Fitting a helical minibinder to a chagasin-domain protein

How can a small helical protein hold a surface that mixes exposed nonpolar side chains with hydroxyls, amides and carboxylates? It has to cover the greasy parts without burying polar groups that then lack a partner. The target here is a proteinase inhibitor I42 chagasin domain-containing protein from Bacillales, and the binder has 86 residues. All structures and binding outcomes here are computational predictions, not measurements.

Target sequence: MQQVGLESNGQMLTLQVQKQLEILLPSNPTTGYMWVEIHKGDMKFFRLDSSDIITDGSIEQYGKGGHQRWLITSISPGQSDILFRYQQPWDDTTIDQTFQLTVVVSV

Starting binder: SREILMFLQFLEKKVSDEENPPSEKSVLNAFKVLKELIKKMGGIISKEKHRLAKQKHKEAIENLGKGFDPYEELRKLTKTLIEILQ

Co-folded model of the target and the binder:
């Protein structure tokens, strides 16, 4: 299963049908911030699911703080974008960072 | 309201993380974050629930002044706010 993080921001990734992609983005809720899903993509081509909120158990890299996790499951050929914003969820004036990914599903 | 609930659940998990707990400074900052969040909840929940949320935050702050454990107070407050929203 392919896994990506902030390094994939603005990129295009290709998945074959019936494959999975995991997205892990660092997140610290004690600051009031978390990643908010602005555009989840087109469910005809792939499904985006938010998984368990991760507080280090699934990430072995350097013992740093929590992450938010999403799972993309490809369904049929096509292309769609996802867009997340790191902000206080109740205040759209606090956007700190964006994450955009173009997901291409191919045979 | 869904975004606020997801945030509170994430915060509750983070403050309850025994292996990698947030720093005390982060925990104290989270009380300030929750004060602002409760203000925003005023347009989403009933007046009675909003008064309860404000009262519980005030009680938590008073308990901190009495030397109570900030981690336990934050965990309790966060769980209460989750219950208020559900």
């Amino acid at each position: 299963m392919q896994q990506v993080g902030l390094e994939s921001n603005g990129q295009m990734l290709t998945l074959q049908v019936q494959k999975q992609l995991e997205i892990l983005l660092p997140s610290n809720p004690t600051t009031g911030y978390m990643w908010v899903e602005i555009h989840k993509g087109d469910m005809k081509f792939f499904r985006l699911d938010s998984s368990d909120i991760i507080t280090d158990g699934s990430i072995e890299q350097y013992g740093k703080g929590g992450h938010q996790r999403w799972l993309i499951t490809s369904i049929s050929p096509g292309q769609s974008d996802i867009l997340f914003r790191y902000q206080q969820p109740w205040d759209d004036t606090t956007i700190d960072q964006t994450f955009q990914l173009t997901v291409v599903v191919s045979v | 309201s869904r975004e606020i609930l997801m945030f509170l659940q994430f915060l509750e998990k983070k403050v309850s993380d025994e292996e990698n707990p947030p720093s005390e400074k982060s925990v104290l900052n989270a009380f300030k974050v929750l004060k602002e969040l409760i203000k925003k909840m005023g347009g989403i929940i009933s007046k009675e629930k909003h008064r309860l949320a404000k009262q519980k935050h005030k009680e938590a702050i008073e308990n901190l002044g009495k030397g109570f454990d900030p981690y336990e107070e934050l965990r309790k407050l966060t769980k209460t706010l989750i219950e208020i929203l559900q």

The binder's first two helices face the target's Pro29 to Met34 stretch, its Trp90, and strand residues including Ile53 and Gln68. Each candidate is built from, and compared with, the best design so far, called the incumbent.

What does F10M do in the binder's first helix? The modelled interaction gets much weaker, and the starting design stays. Phe10 rests against the target's Ser27, Pro29, Ile53 and Gln68, whereas the methionine candidate has no reliable docked position. A flexible chain probably cannot substitute for a broad, rigid ring here.

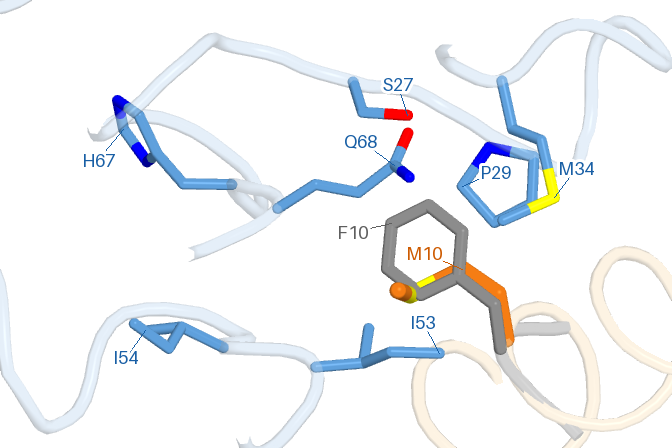
F10M overlaid on the earlier pose near target Pro29, Ile53 and Gln68, with the old side chain gray, the new one orange and target residues blue. Only one of the repeated predictions is pictured each time, with dashes for its possible hydrogen bonds; the text goes by what most predictions agree on, which may be fewer bonds.

How does S26E fare in the second helix? It strengthens the modelled interaction and becomes the incumbent. Serine lies against the target's Thr30, and the longer glutamate keeps that contact while hydrogen bonding to the target's Asn28. That added reach is a plausible cause, though the binder's Arg2 also ceases to sit near the like-charged Lys40 of the target.

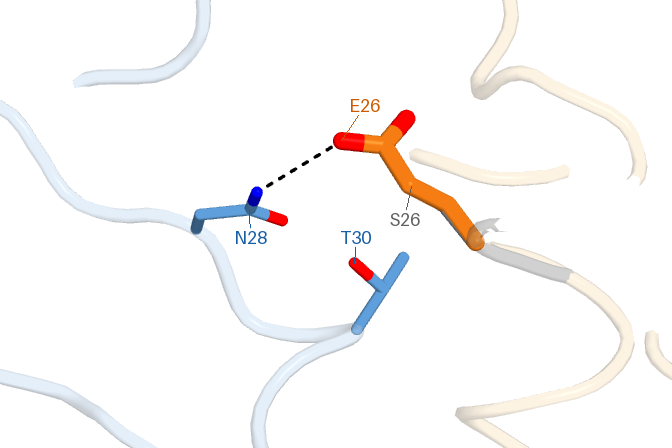
S26E beside target Asn28 and Thr30.

What happens with F10Y, D17P, N29Q and K40M together? The modelled interaction weakens greatly, so the incumbent stands. In it, the binder's Asp17 hydrogen bonds to target Thr55, Asn29 bonds to the backbone of target Thr30, and Lys40 lies on target Trp90. All are altered along with the Phe10 ring, and with no trustworthy pose the blame cannot be divided.

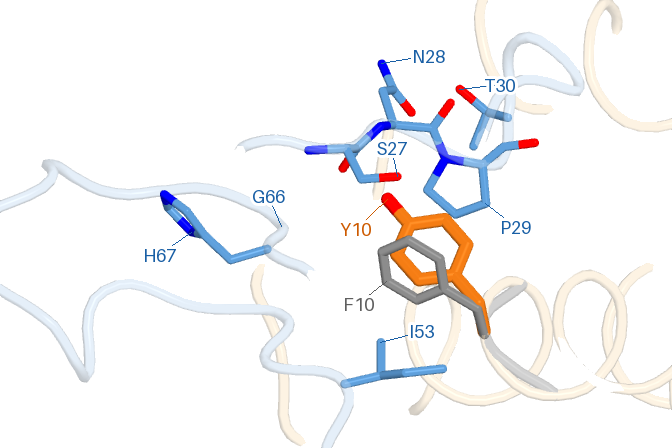
F10Y overlaid on the earlier pose near target Ser27, Pro29 and Ile53.

What about I4M, L11P, D17L and E26H? This candidate's modelled interaction is far weaker, and it is dropped. Its placement is uncertain, but proline may disrupt the first helix where Leu11 covers the target's Pro29 and Thr30. Leucine at binder position 17 also cannot offer a side-chain hydrogen bond to target Thr55.

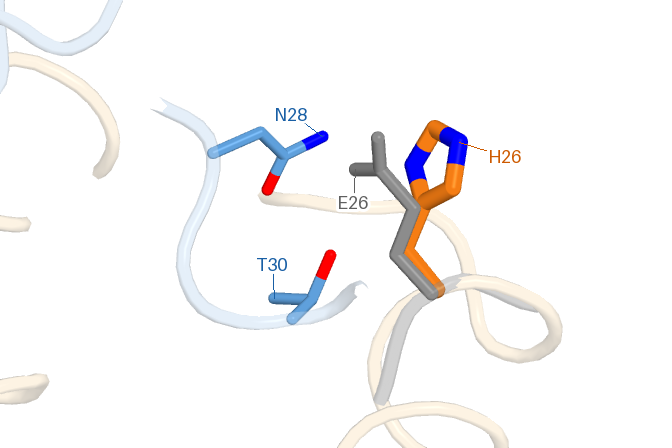
E26H overlaid on the earlier pose beside target Asn28 and Thr30.

Where do E3R, M6R, F10L and D17S lead? They give a much weaker modelled interaction and are discarded. The binder docks differently: Arg3 meets target Tyr33, Arg6 pairs with target Asp91, Leu10 moves to target Gln88, and Ser17 has no steady partner. A new salt bridge does not appear to make up for leaving the original arrangement.

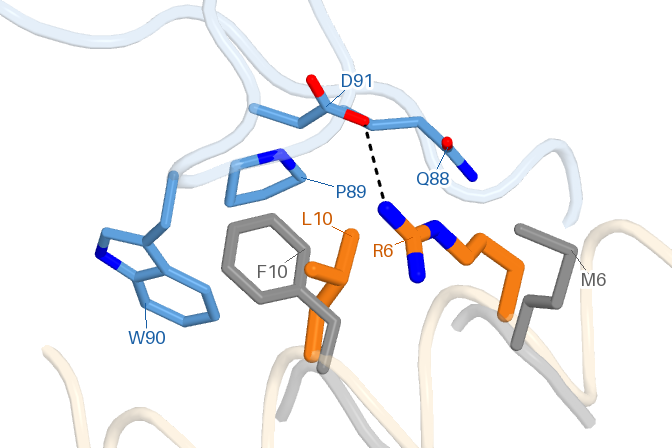
F10L and M6R near target Gln88 and Asp91, with the old binder overlaid on the new pose.

How do M6L, D17E, P22I and L37T compare? The modelled interaction gets weaker, and the incumbent remains. Glu17 still touches target Thr55 but loses the hydrogen bond, while Ile22 keeps proline's contact with target Thr30. The short Thr37 only grazes target Trp90, which the binder's Val33 also leaves. Less cover for that ring may contribute, although no replacement is isolated.

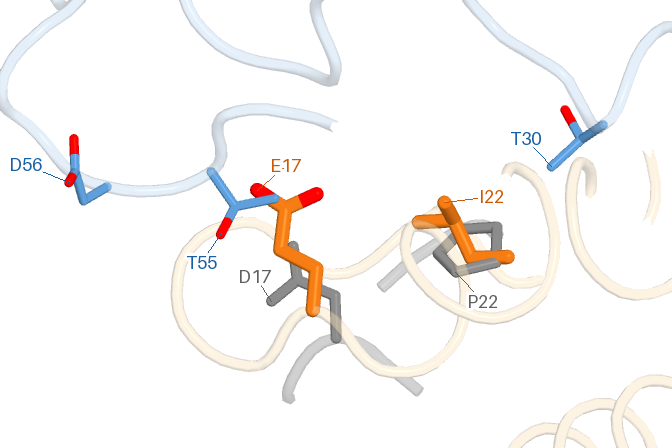
D17E and P22I near target Thr30, Thr55 and Asp56.

What follows from E3F, F7E, K14G and L37F? The modelled interaction is far weaker, and none is kept. The binder's Phe7 normally nestles among the target's Pro29, Gly32, Met34 and Trp90, where a carboxylate would probably be costly to bury. Glycine may also loosen the helix, but without a dependable pose both ideas remain conjecture.

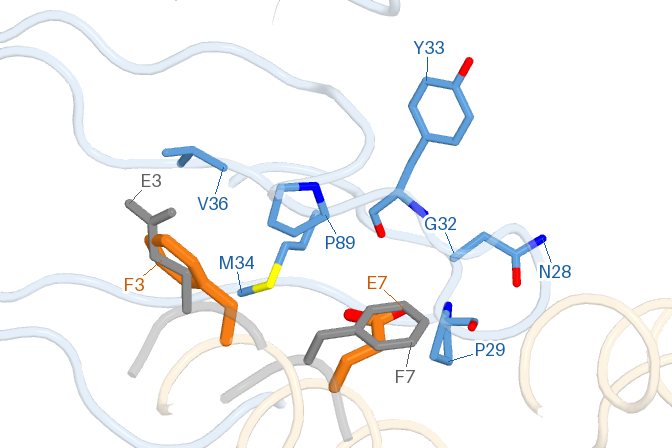
F7E and E3F near target Pro29, Met34, Val36 and Pro89.

What does E3R do alone, near the start of the first helix? The modelled interaction gets stronger, making this the new incumbent. Glutamate hardly reaches the target, but arginine lies along its Val36 and Pro89, hydrogen bonds to the Pro89 backbone and forms a salt bridge with Asp92, despite the target's nearby Arg85. The binder's Phe7 also gains contact with Pro89, and Phe10 with Met34. A replacement from a rejected group can thus help by itself.

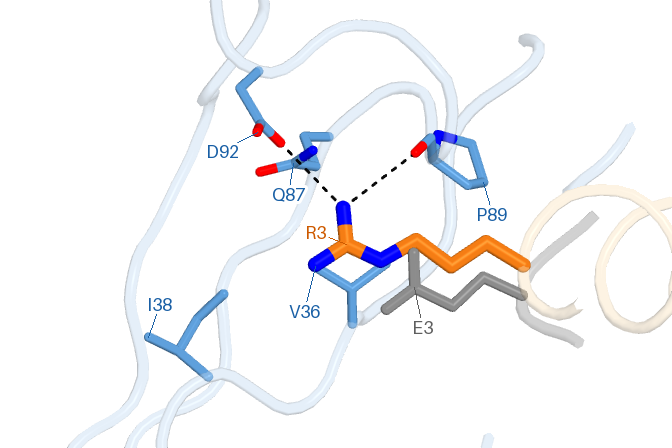
E3R beside target Val36, Pro89 and Asp92.

How do Q9L, F10E, E26L and K40M fare? They weaken the modelled interaction severely and are set aside, with no convincing pose. Glu10 would put negative charge where the ring touches the target's Met34, Ile53 and acidic Asp52, and Leu26 would forfeit the bond to target Asn28. Either could contribute.

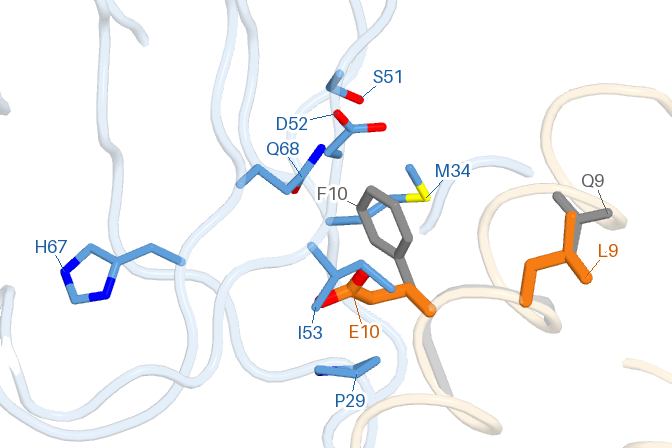
F10E and Q9L overlaid on the earlier pose near target Met34, Asp52 and Ile53.

What is the effect of F7H in the first helix? The modelled interaction is about the same, so Phe7 stays. Histidine retains the packing against the target's Gly32, Met34, Pro89 and Trp90, and trades packing on Pro29 for a hydrogen bond to its backbone. This spot seems to accept a polar ring that finds a partner.

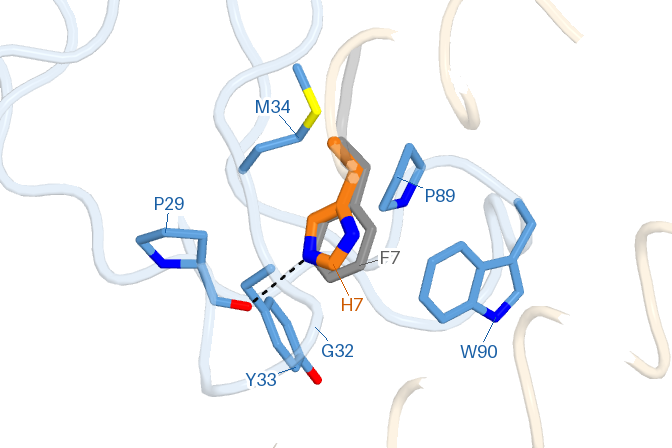
F7H among target Pro29, Gly32, Met34 and Trp90.

What comes of M6I, E12Y, K14S and G65K? Together they make the modelled interaction stronger, and all pass into the incumbent. Ile6 touches target Met34 as methionine did, Ser14 mostly withdraws from target Pro29, and binder positions 12 and 65 have no steady target contact before or after. These contacts do not explain the gain, and no single replacement can be credited.

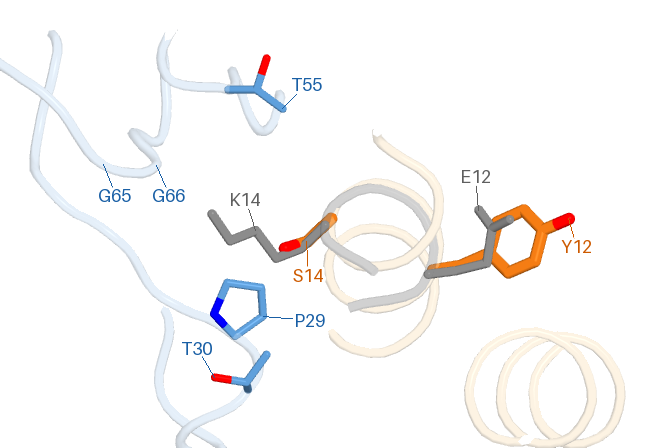
K14S and E12Y with target Pro29, Thr30 and Thr55.

What does F10W do? The modelled interaction weakens, and Phe10 is retained. Tryptophan hydrogen bonds to target Ser27 and reaches Gly66 and His67, but it leaves Asp52 and Ile53 as the binder shifts. The binder's Lys13 loses its packing and backbone hydrogen bond with target Ile53, and Asp17 loses its bond to Thr55. The larger ring seems to cost its neighbours more than it gains.

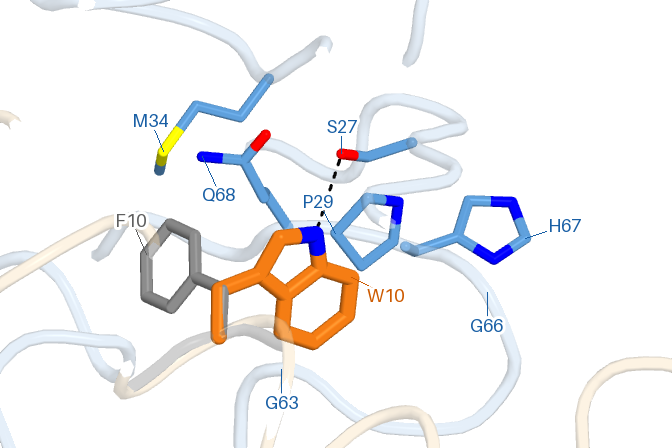
F10W near target Ser27, Pro29 and Gln68, with the old binder overlaid on the new pose.

How does R3L compare? It leaves the modelled interaction essentially unchanged, and Arg3 remains. Leucine still covers the target's Val36 and Pro89, without arginine's backbone hydrogen bond or salt bridge. The earlier gain may therefore owe more to packing, or to removing glutamate, than to charge pairing.

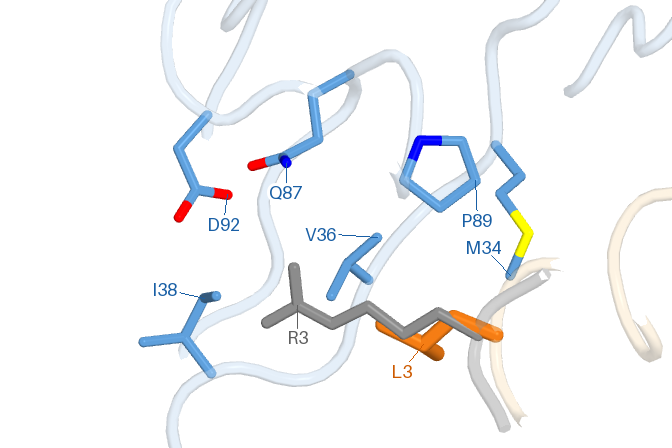
R3L beside target Val36, Pro89 and Asp92.

And R3Y? The modelled interaction holds about level, so the incumbent continues. Tyrosine covers the target's Met34, Val36 and Pro89 and hydrogen bonds to Glu37 in place of arginine's polar contacts, while the binder's Phe7 slips off Pro89. Packing on Val36 and Pro89 is what all three comparable side chains share.

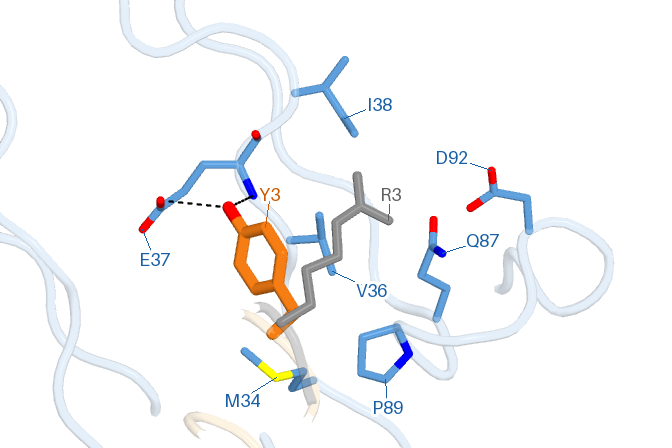
R3Y beside target Met34, Val36, Glu37 and Pro89.

What happens with F10Y, K13Y, N29S and V33L? A far weaker modelled interaction rules this candidate out. The binder shifts, and both new tyrosines meet target Tyr62. Lys13's salt bridge to target Asp52 disappears, Asp17 swaps target Thr55 for the Gly65 backbone, and Ser29 loses asparagine's bond to the Thr30 backbone, though Leu33 keeps valine's contacts. The lost polar anchors may matter, but their shares are unknown.

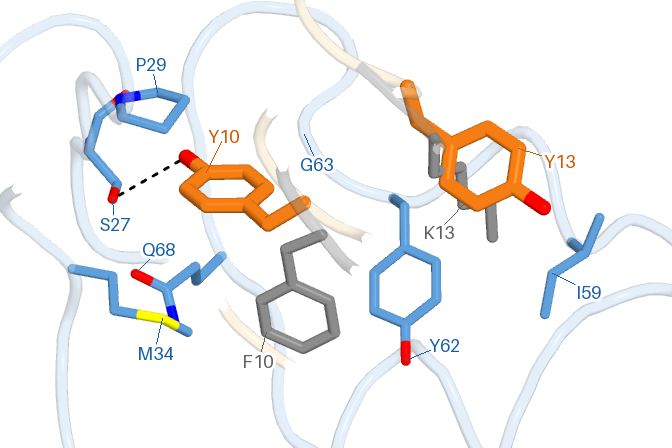
F10Y and K13Y near target Pro29, Met34, Tyr62 and Gln68.

What does K40F change in the second helix? The modelled interaction is no different to speak of, and Lys40 stays. Both side chains lie against target Trp90, suggesting that lysine's hydrocarbon stem already supplies the useful contact.

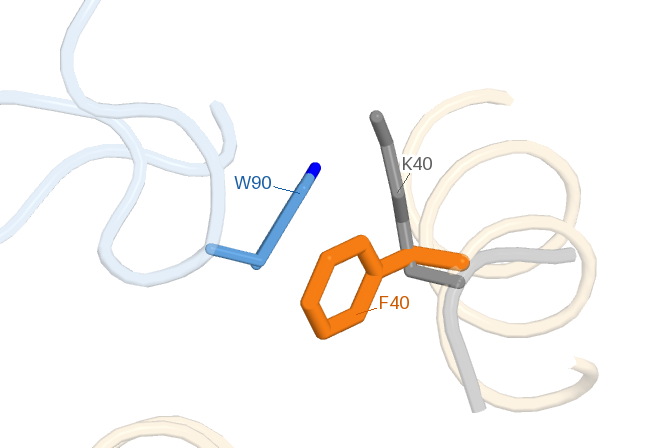
K40F beside target Trp90.

How does A30N fare in the same helix? The modelled interaction gets weaker, leaving the incumbent in place. Asparagine touches target Thr30 as alanine does, but the binder's Glu26 loses its packing there, Asn29 loses its bond to the Thr30 backbone, and Val33 leaves target Thr31. The larger side chain probably props the surfaces apart.

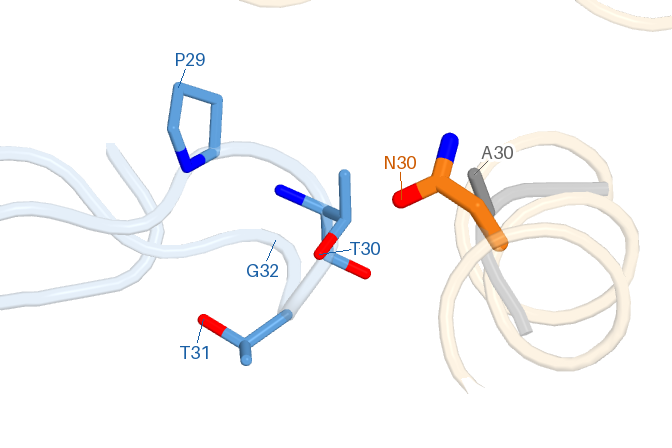
A30N near target Thr30 and Thr31.

And A30D? It too weakens the modelled interaction and is not kept. Aspartate touches target Thr30, and the same neighbouring contacts vanish. Since neutral and charged side chains behave alike, size or polarity is a likelier cause than charge.

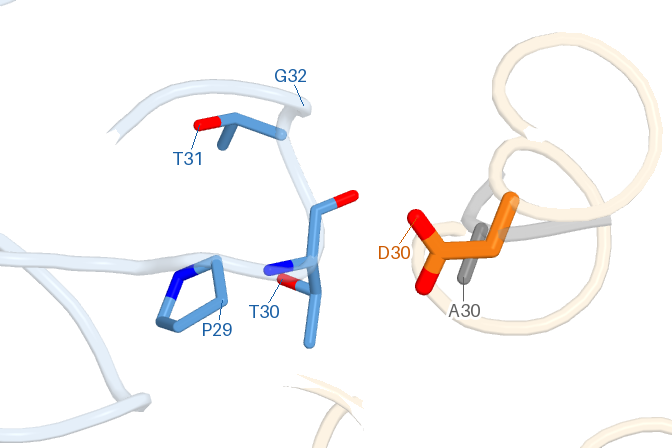
A30D near target Thr30 and Thr31.

The best design overall carries E3R, M6I, E12Y, K14S, S26E and G65K. Its modelled interaction is far stronger than that of the starting binder, and its interface is predicted with confidence.

Final binder: SRRILIFLQFLYKSVSDEENPPSEKEVLNAFKVLKELIKKMGGIISKEKHRLAKQKHKEAIENLKKGFDPYEELRKLTKTLIEILQ

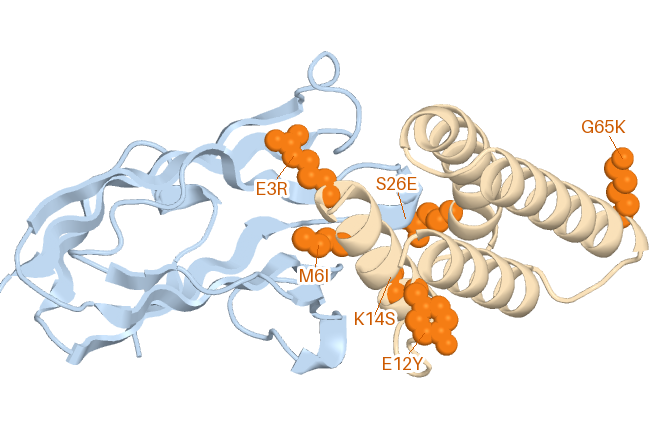
The final complex, with the target pale blue, the binder pale orange and side chains that differ from the start as orange spheres.

For this target, the predictions favor phenylalanine at binder position 10, against the target's Met34, Ile53 and Gln68, and a ring, phenylalanine or histidine, at position 7 between its Pro29 and Trp90. Position 3 suits arginine, leucine or tyrosine lying across target Val36 and Pro89. Binder Ile4, Val33, Leu37 and either lysine or phenylalanine at 40 cover target Trp90, while Leu11 and a small Ala30 fit against target Thr30.

Around that core, the predictions favor binder Glu26 reaching target Asn28. The best model also pairs binder Lys13 with target Asp52, Asp17 with Thr55, and Asn29 with the Thr30 backbone, although these are never varied alone. The predictions argue against methionine or tryptophan at 10 and larger polar residues at 30 and, less certainly, against acids at 7 or 10 and proline within the first helix.